Biochemist: The target is a LAGLIDADG homing endonuclease from Bdelloidea, or possibly one domain of it.

Target sequence: MTSHQLLQDSVGLTLVSGSDRIDRTAIINTISKIVRVNEIESFGNLGDAKKWFILFKTKSSKEKMLQLEHLKVKDQIFSVH

Starting minibinder: SVKEIFLKAFEVPEKELVKELAKNMGVKSESDLKVLERVAKIAAKTNIFEILPNPNGKFYGLEASRIGKDKFLVKIYLVEIEQANQ

Here is the predicted structure of the unmutated complex.
């Protein structure tokens, strides 16, 4: 846990429904419909293909994403946490 | 819309991983080097993908994974993200 205190400020996406074939560009494209692209500090995956993180530059963008609770990407649903 | 444009791939031993990432991504600041050190630690255990901002307002995409006892495969992309219209 301490190896990555910076990720505690990120928004997590966990696949909960739909195909398990993840298209990361589809995730990013969907996020760009919700927040401004210049608010994205980082986006990635740390080994578990079903779990992704997004770090935003501002708390406002983070909270906007958290308010969704779920994110639909094509036939997939991710929980937002 | 999002485009990933493949730039390069290279193999590197673990002790050179952070150095080669920094070289190939033009990383100079200490805070950005700490990010690459984190990437290297994770890549030692599992596959990693991450996009990071670049100076021109675009992103570098980075994949790193272990492919041998002391050998890592790195792939670097240019990632262009265009704001989707509302």
């Amino acid at each position: 846990m301490t190896s990555h205190q910076l990720l505690q400020d990120s928004v997590g996406l966990t696949l909960v429904s739909g195909s398990d074939r993840i298209d990361r560009t589809a995730i990013i494209n969907t996020i760009s419909k919700i927040v401004r692209v210049n608010e994205i500090e980082s986006f990635g995956n740390l080994g578990d293909a079903k779990k992704w993180f997004i770090l935003f530059k501002t708390k406002s963008s983070k909270e906007k994403m958290l308010q969704l609770e779920h994110l639909k990407v094509k036939d997939q649903i991710f929980s937002v946490h | 819309s999002v485009k990933e444009i493949f730039l390069k791939a290279f193999e590197v031993p673990e002790k050179e991983l952070v150095k080669e990432l920094a070289k190939n991504m033009g990383v100079k600041s200490e805070s950005d080097l700490k990010v690459l050190e984190r990437v290297a630690k994770i890549a030692a255990k599992t596959n990693i993908f991450e996009i990071l901002p670049n100076p021109n307002g675009k992103f570098y995409g980075l994949e790193a994974s272990r492919i041998g006892k002391d050998k890592f495969l790195v792939k670097i992309y240019l990632v262009e993200i265009e704001q989707a219209n509302q």

Structural biologist: Every structure and binding outcome we discuss is a computational prediction, not a measurement.

Biochemist: The first mutant changes the binder's phenylalanine 59 to threonine. That ring, on strand 3, rests against the target's Val37 and Ile40. What happens?

Structural biologist: Predicted affinity falls sharply, and the binder cannot be placed reliably. A small, polar threonine probably cannot cover that hydrophobic patch.

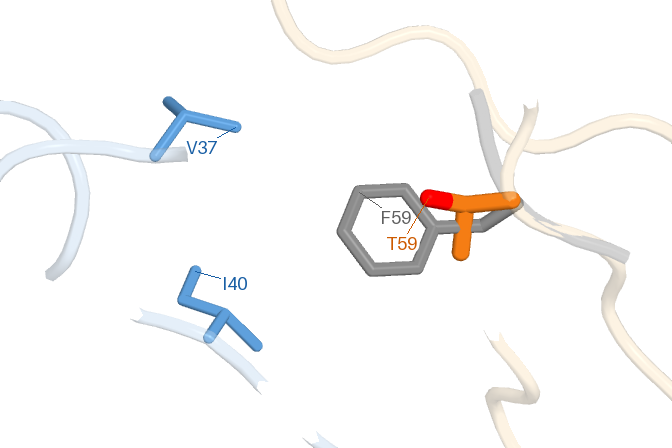
Phenylalanine 59 to threonine, overlaid on the earlier pose near Val37 and Ile40, with the old side chain gray, the new one orange and target residues blue. Each close-up shows one of several predicted models, with close polar atoms joined by dashes; a bond that most other predictions lack is treated as absent in the text.

Biochemist: What about arginine 38 to glutamate, in helix 2, where the arginine touches the target's Leu6?

Structural biologist: Predicted affinity falls. The glutamate meets the target's Met1 instead, so its shorter reach or reversed charge may suit this spot less well.

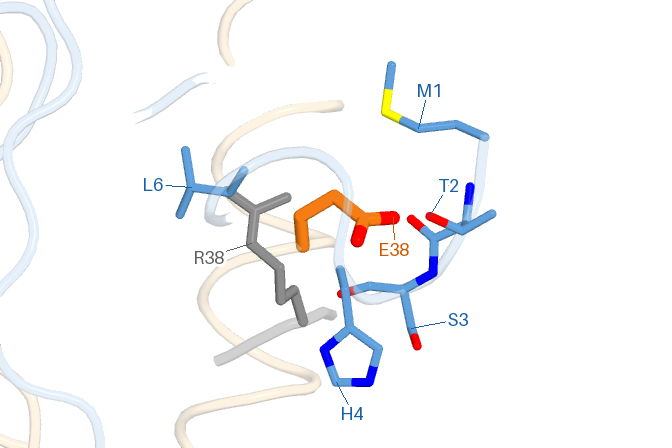
Arginine 38 to glutamate, with target residues Met1, Ser3 and Leu6.

Biochemist: Leu52, on binder strand 2, only grazes the target's Glu41 and Ser42. How does leucine 52 to glutamate fare?

Structural biologist: There is a large fall in predicted affinity, with no dependable binding arrangement. Such light contacts explain little, but the new charge might repel the target's Glu41 or unsettle the binder's own packing.

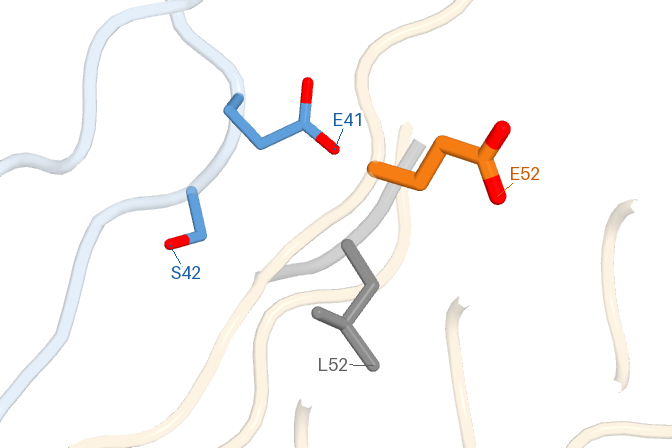
Leucine 52 to glutamate, beside the target's Glu41 and Ser42.

Biochemist: Gln83, in a binder loop, hydrogen-bonds to the target backbone at Ser32, Val35 and Val37 and lies against Arg36 and Val37. And glutamine 83 to leucine?

Structural biologist: Predicted affinity falls steeply, and the docking becomes uncertain. Leucine's side chain cannot make hydrogen bonds, which suggests that the amide is an anchor.

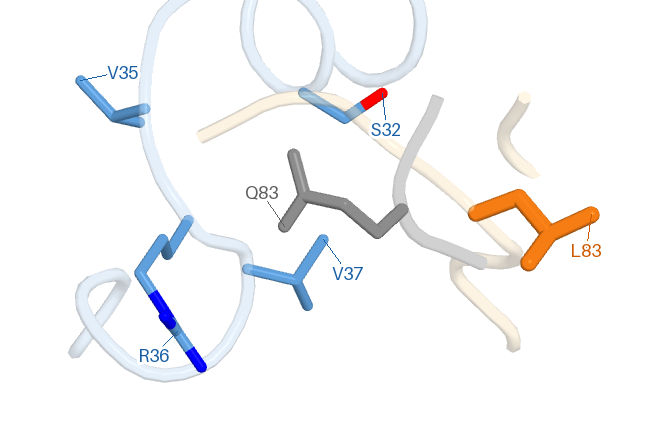
Glutamine 83 to leucine, overlaid on the earlier pose near the target's Ser32, Val35, Arg36 and Val37.

Biochemist: Suppose we change arginine 38 to methionine, at the position beside the target's Leu6.

Structural biologist: Predicted affinity falls. Methionine touches the target's Ser3 instead, while binder strand 2 loses contacts with Phe43 and Phe53 and a hydrogen bond to Ser42. With both an acidic and a neutral replacement doing worse, arginine's length or positive charge seems useful.

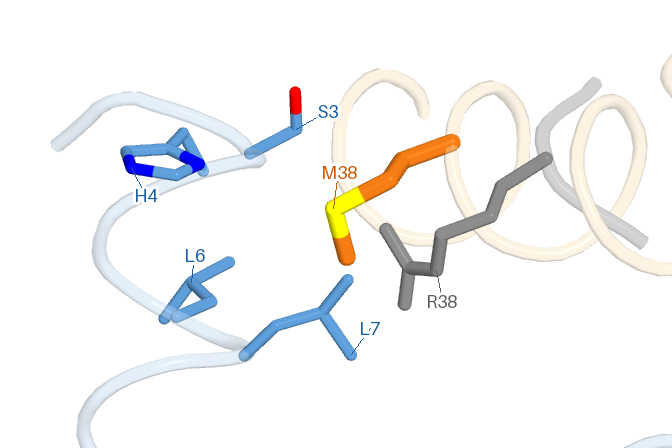
Arginine 38 to methionine, with the target's Ser3, His4, Leu6 and Leu7.

Biochemist: Also in helix 2, Ile42 leans on the target's Leu46. What does isoleucine 42 to lysine do?

Structural biologist: It makes predicted affinity fall. Lysine still reaches Leu46, but the binder's Ile48 no longer does. A charged tip is probably unwelcome beside this hydrophobic residue.

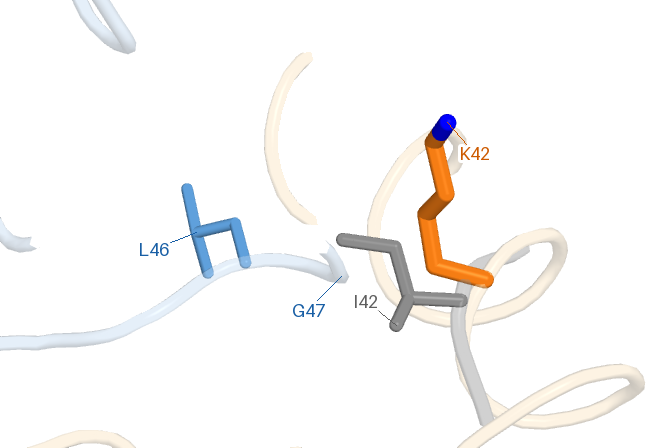
Isoleucine 42 to lysine near the target's Leu46 and Gly47, with the old binder overlaid on the new pose.

Biochemist: On strand 1, Glu4 forms a salt bridge with the target's Arg24 and touches Thr25. How about glutamate 4 to serine?

Structural biologist: Predicted affinity falls a long way, leaving no trustworthy model of the complex. Serine is short and uncharged, so losing the salt bridge is a likely cause.

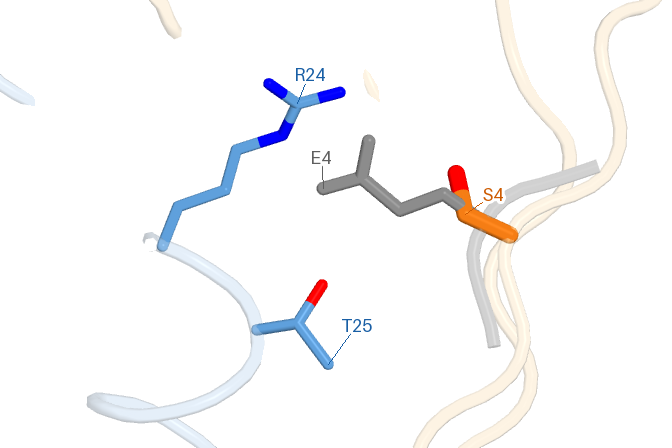
Glutamate 4 to serine, with the target's Arg24 and Thr25.

Biochemist: Ile81, on strand 4, nestles against the target's Ile28 and Val37. What comes of isoleucine 81 to proline?

Structural biologist: A steep fall in predicted affinity, and the binder's position is unresolved. Proline offers less hydrophobic reach and lacks a backbone NH, so it may damage both the contact and the strand.

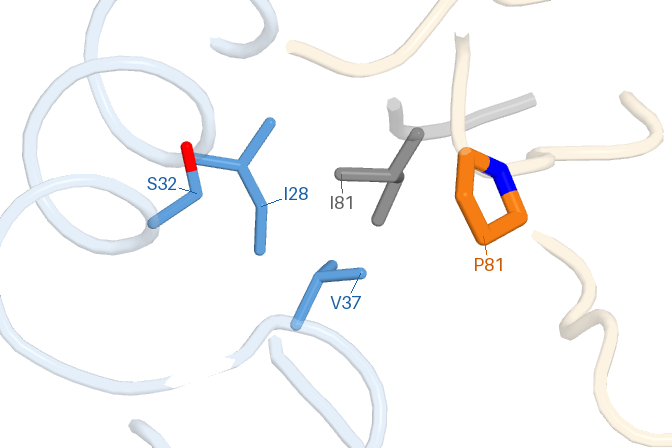
Isoleucine 81 to proline, with the target's Ile28, Ser32 and Val37.

Biochemist: And isoleucine 42 to methionine, at the position touching the target's Leu46?

Structural biologist: Predicted affinity rises sharply, making this mutant the running best. Methionine keeps Leu46 and extends to the target's Ser3 and Leu6. A long, flexible, uncharged chain appears to fill this space better, even though the binder's Thr46 leaves the target's Gly47 and its Glu63 lies less closely against Arg24.

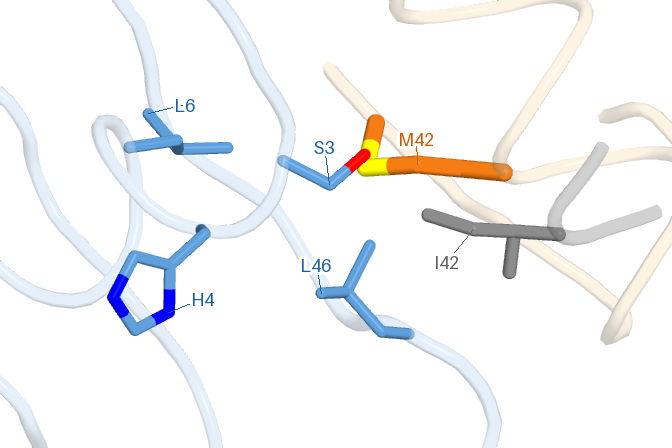
Isoleucine 42 to methionine, with the target's Ser3, His4, Leu6 and Leu46.

Biochemist: With Met42 in place, consider lysine 41 to glutamate. This helix 2 lysine has no consistent contact with the target.

Structural biologist: Predicted affinity rises, so Glu41 joins Met42 in the running best. The glutamate makes no lasting contact either, but the binder's Arg38 now also touches the target's Met1. The effect may be indirect, perhaps through favorable charge pairing with Arg38 one helical turn away.

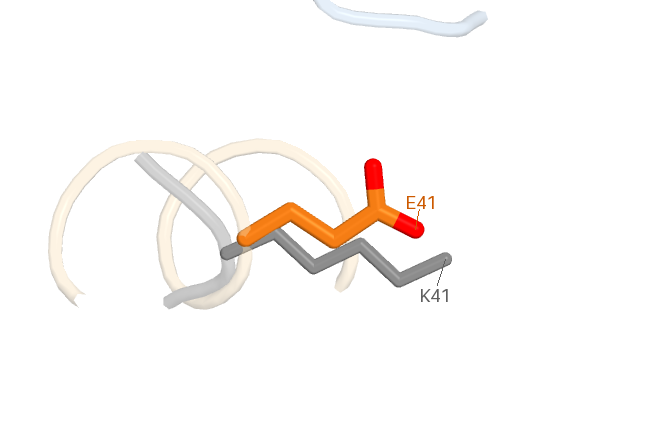
Lysine 41 to glutamate, with no target residue close enough to be drawn.

Biochemist: The binder's Ile51 pairs its backbone with the target's Phe43, touches that residue and hydrogen-bonds to Ser42. What about isoleucine 51 to valine?

Structural biologist: Predicted affinity falls sharply. Valine keeps all those interactions, so the local contacts do not explain it. Elsewhere, the binder's Arg38 loses the target's Met1 and its Met42 loses Leu6, hinting that one missing carbon changes how the binder sits.

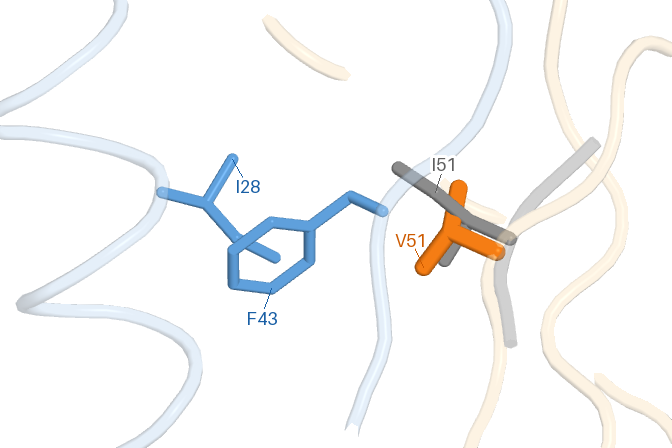
Isoleucine 51 to valine, with the target's Ile28 and Phe43.

Biochemist: Glu63, on binder strand 3, also forms a salt bridge with the target's Arg24. How does glutamate 63 to glutamine compare?

Structural biologist: The fall in predicted affinity is large. Glutamine touches Arg24 without the salt bridge, and the binder shifts, taking its Arg38 away from the target's Met1, Thr2 and Ser3. Since the two side chains have similar shapes, charge is probably what matters.

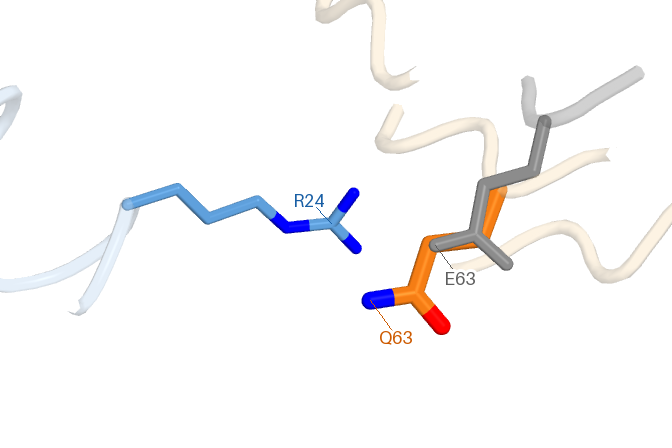
Glutamate 63 to glutamine, beside the target's Arg24.

Biochemist: Pro53, on strand 2, sits against the target's Glu41. What happens with proline 53 to tyrosine?

Structural biologist: Predicted affinity falls heavily. Tyrosine contacts the target's Asn38 and Lys57 instead, and helix 2 loses contacts with the target's N-terminus. The binder's Asp32 also comes near the target's Glu41, bringing like charges together. The bulky ring may be pushing the interface out of alignment.

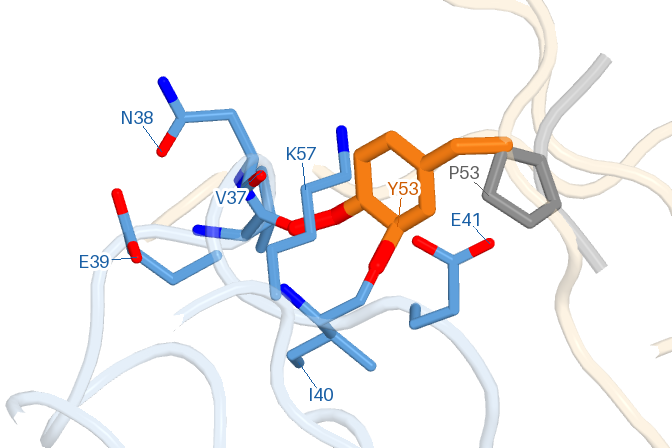
Proline 53 to tyrosine, with target residues including Asn38, Glu41 and Lys57.

Biochemist: Take glutamine 83 to methionine, replacing the amide that bonds to the target backbone at Ser32, Val35 and Val37.

Structural biologist: Predicted affinity falls sharply. Methionine merely touches Ser32, and the binder's Ala84 loses the target's Lys33. As with leucine, a nonpolar chain seems unable to make up for those hydrogen bonds.

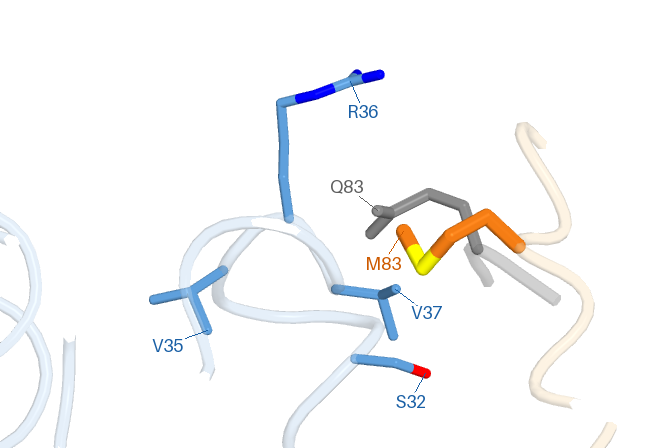
Glutamine 83 to methionine, with the target's Ser32, Val35, Arg36 and Val37.

Biochemist: In the same loop, Ala84 touches the target's Lys33. What does alanine 84 to tryptophan give?

Structural biologist: A fall in predicted affinity. Tryptophan hydrogen-bonds to the target backbone at Ser32 and Val35 and reaches across Arg36, Val37, Ile40 and Phe43. But binder strand 2 loses contacts with Glu41 and Phe43 and a hydrogen bond to Ser42. The ring seems to compete for the site Gln83 uses, gaining local contacts at the expense of the overall fit.

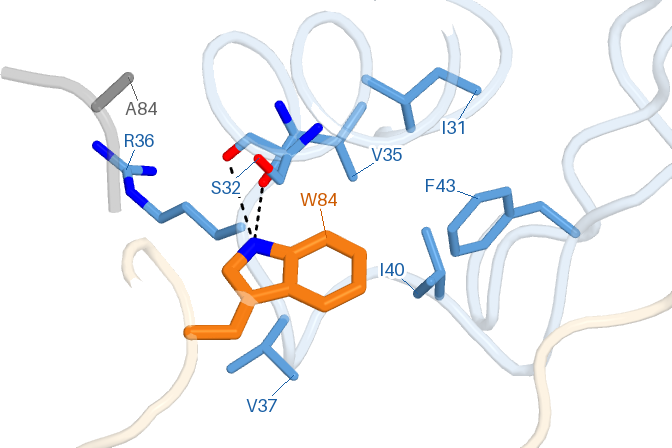
Alanine 84 to tryptophan near the target's Ser32, Val35, Val37 and Phe43, with the old binder overlaid on the new pose.

Biochemist: The binder's Met42 spans the target's Ser3, Leu6 and Leu46. How about methionine 42 to lysine?

Structural biologist: Predicted affinity falls steeply. Lysine gives up those contacts for a hydrogen bond to the backbone of the target's Asn45, and the binder's Thr46 loses its hold on Leu46. Lysine has now done worse than both isoleucine and methionine, so this site appears to need hydrophobicity as well as length.

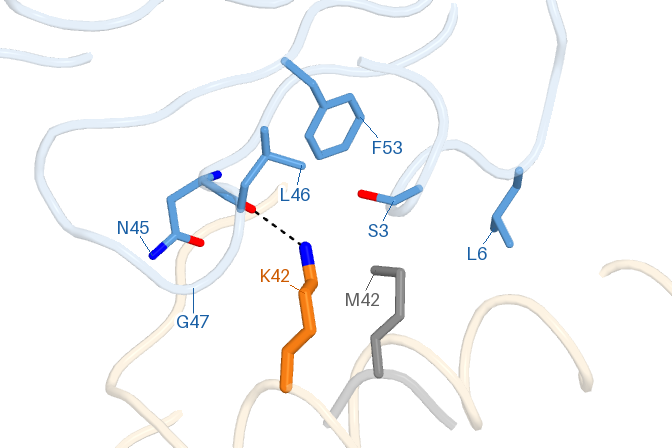
Methionine 42 to lysine, with the target's Ser3, Leu6, Asn45 and Leu46.

Biochemist: And glutamate 4 to aspartate, where the glutamate pairs with the target's Arg24 and touches Thr25?

Structural biologist: Predicted affinity falls sharply, and no reliable placement emerges. Aspartate keeps the charge but is one carbon shorter. Taken with serine, that suggests the acid must also reach far enough.

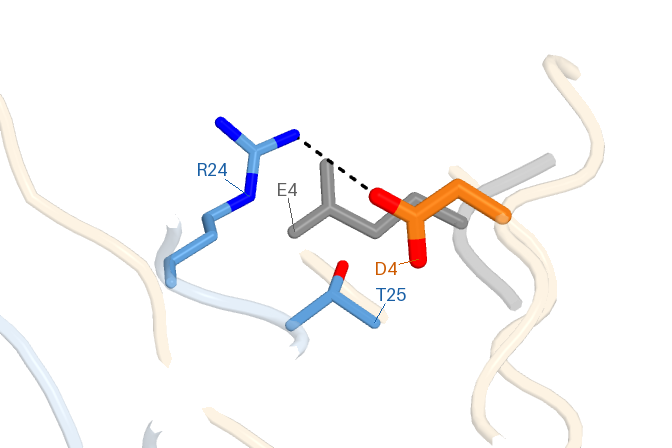
Glutamate 4 to aspartate, with the target's Arg24 and Thr25.

Biochemist: What about isoleucine 81 to valine, against the target's Ile28 and Val37?

Structural biologist: Predicted affinity takes a large fall. Valine retains Val37 but loses Ile28, and the binder's Arg38 leaves the target's Met1, Thr2 and Ser3. Valine suits strands well, so here the likely problem is reach, a shortcoming proline shares.

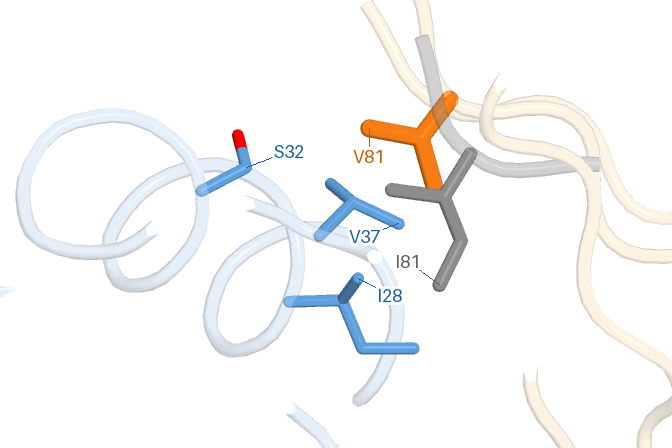
Isoleucine 81 to valine, with the target's Ile28, Ser32 and Val37.

Biochemist: How does alanine 84 to glycine fare, at the position touching the target's Lys33?

Structural biologist: Predicted affinity falls a long way. Glycine makes no stable contact, the binder's Phe49 loses the target's Phe43, and its Ile51 loses the hydrogen bond to Ser42. Glycine may loosen the loop carrying Gln83, whereas tryptophan seems to crowd it.

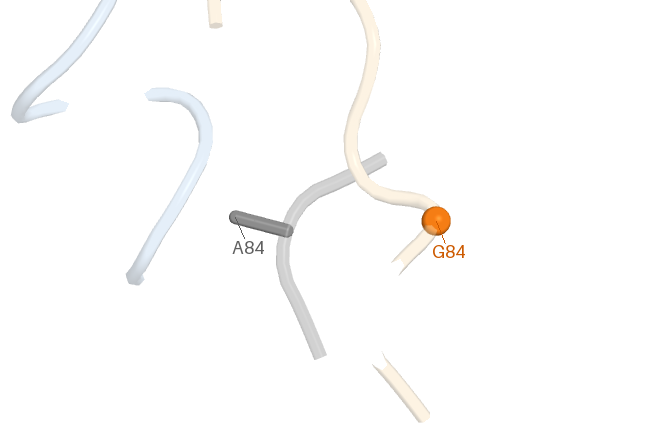
Alanine 84 to glycine, with the old binder overlaid on the new pose and no target residue close enough to be drawn.

Biochemist: Which design comes out best overall?

Structural biologist: The one carrying isoleucine 42 to methionine and lysine 41 to glutamate. Its predicted affinity is far above the starting design's, and its interface is modelled with confidence.

Final sequence: SVKEIFLKAFEVPEKELVKELAKNMGVKSESDLKVLERVAEMAAKTNIFEILPNPNGKFYGLEASRIGKDKFLVKIYLVEIEQANQ

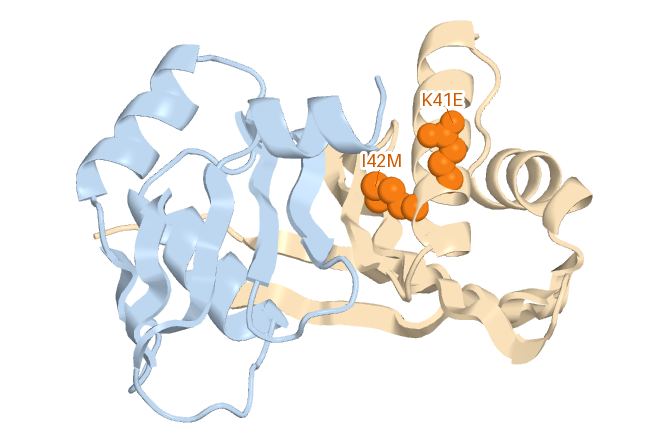
The final complex, with the target pale blue, the binder pale orange and the substituted side chains as orange spheres.

Biochemist: So what does this target want from a binder?

Structural biologist: The predictions favor a binder strand that pairs with the target backbone at Phe43 and Asn45, through binder positions 51 and 49. Around it, they favor full-sized hydrophobic side chains on the binder: Ile51 against Phe43, Phe59 over Val37 and Ile40, and Ile81 reaching Ile28 and Val37. Methionine at binder position 42 does best at bridging the target's Leu6 and Leu46.

For polar contacts, they favor glutamates at binder positions 4 and 63 around the target's Arg24, and Gln83 bonding to the target backbone. The binder's Arg38 suits the target's N-terminus, with Glu41 apparently helping indirectly and compact residues at 53 and 84 preserving the fit.

The changes to avoid, by these predictions, are shortening the hydrophobic or acidic anchors, removing the charge at 63 or the amide at 83, placing lysine at 42 or glutamate at 52, putting bulky rings at 53 or 84, and using glycine at 84.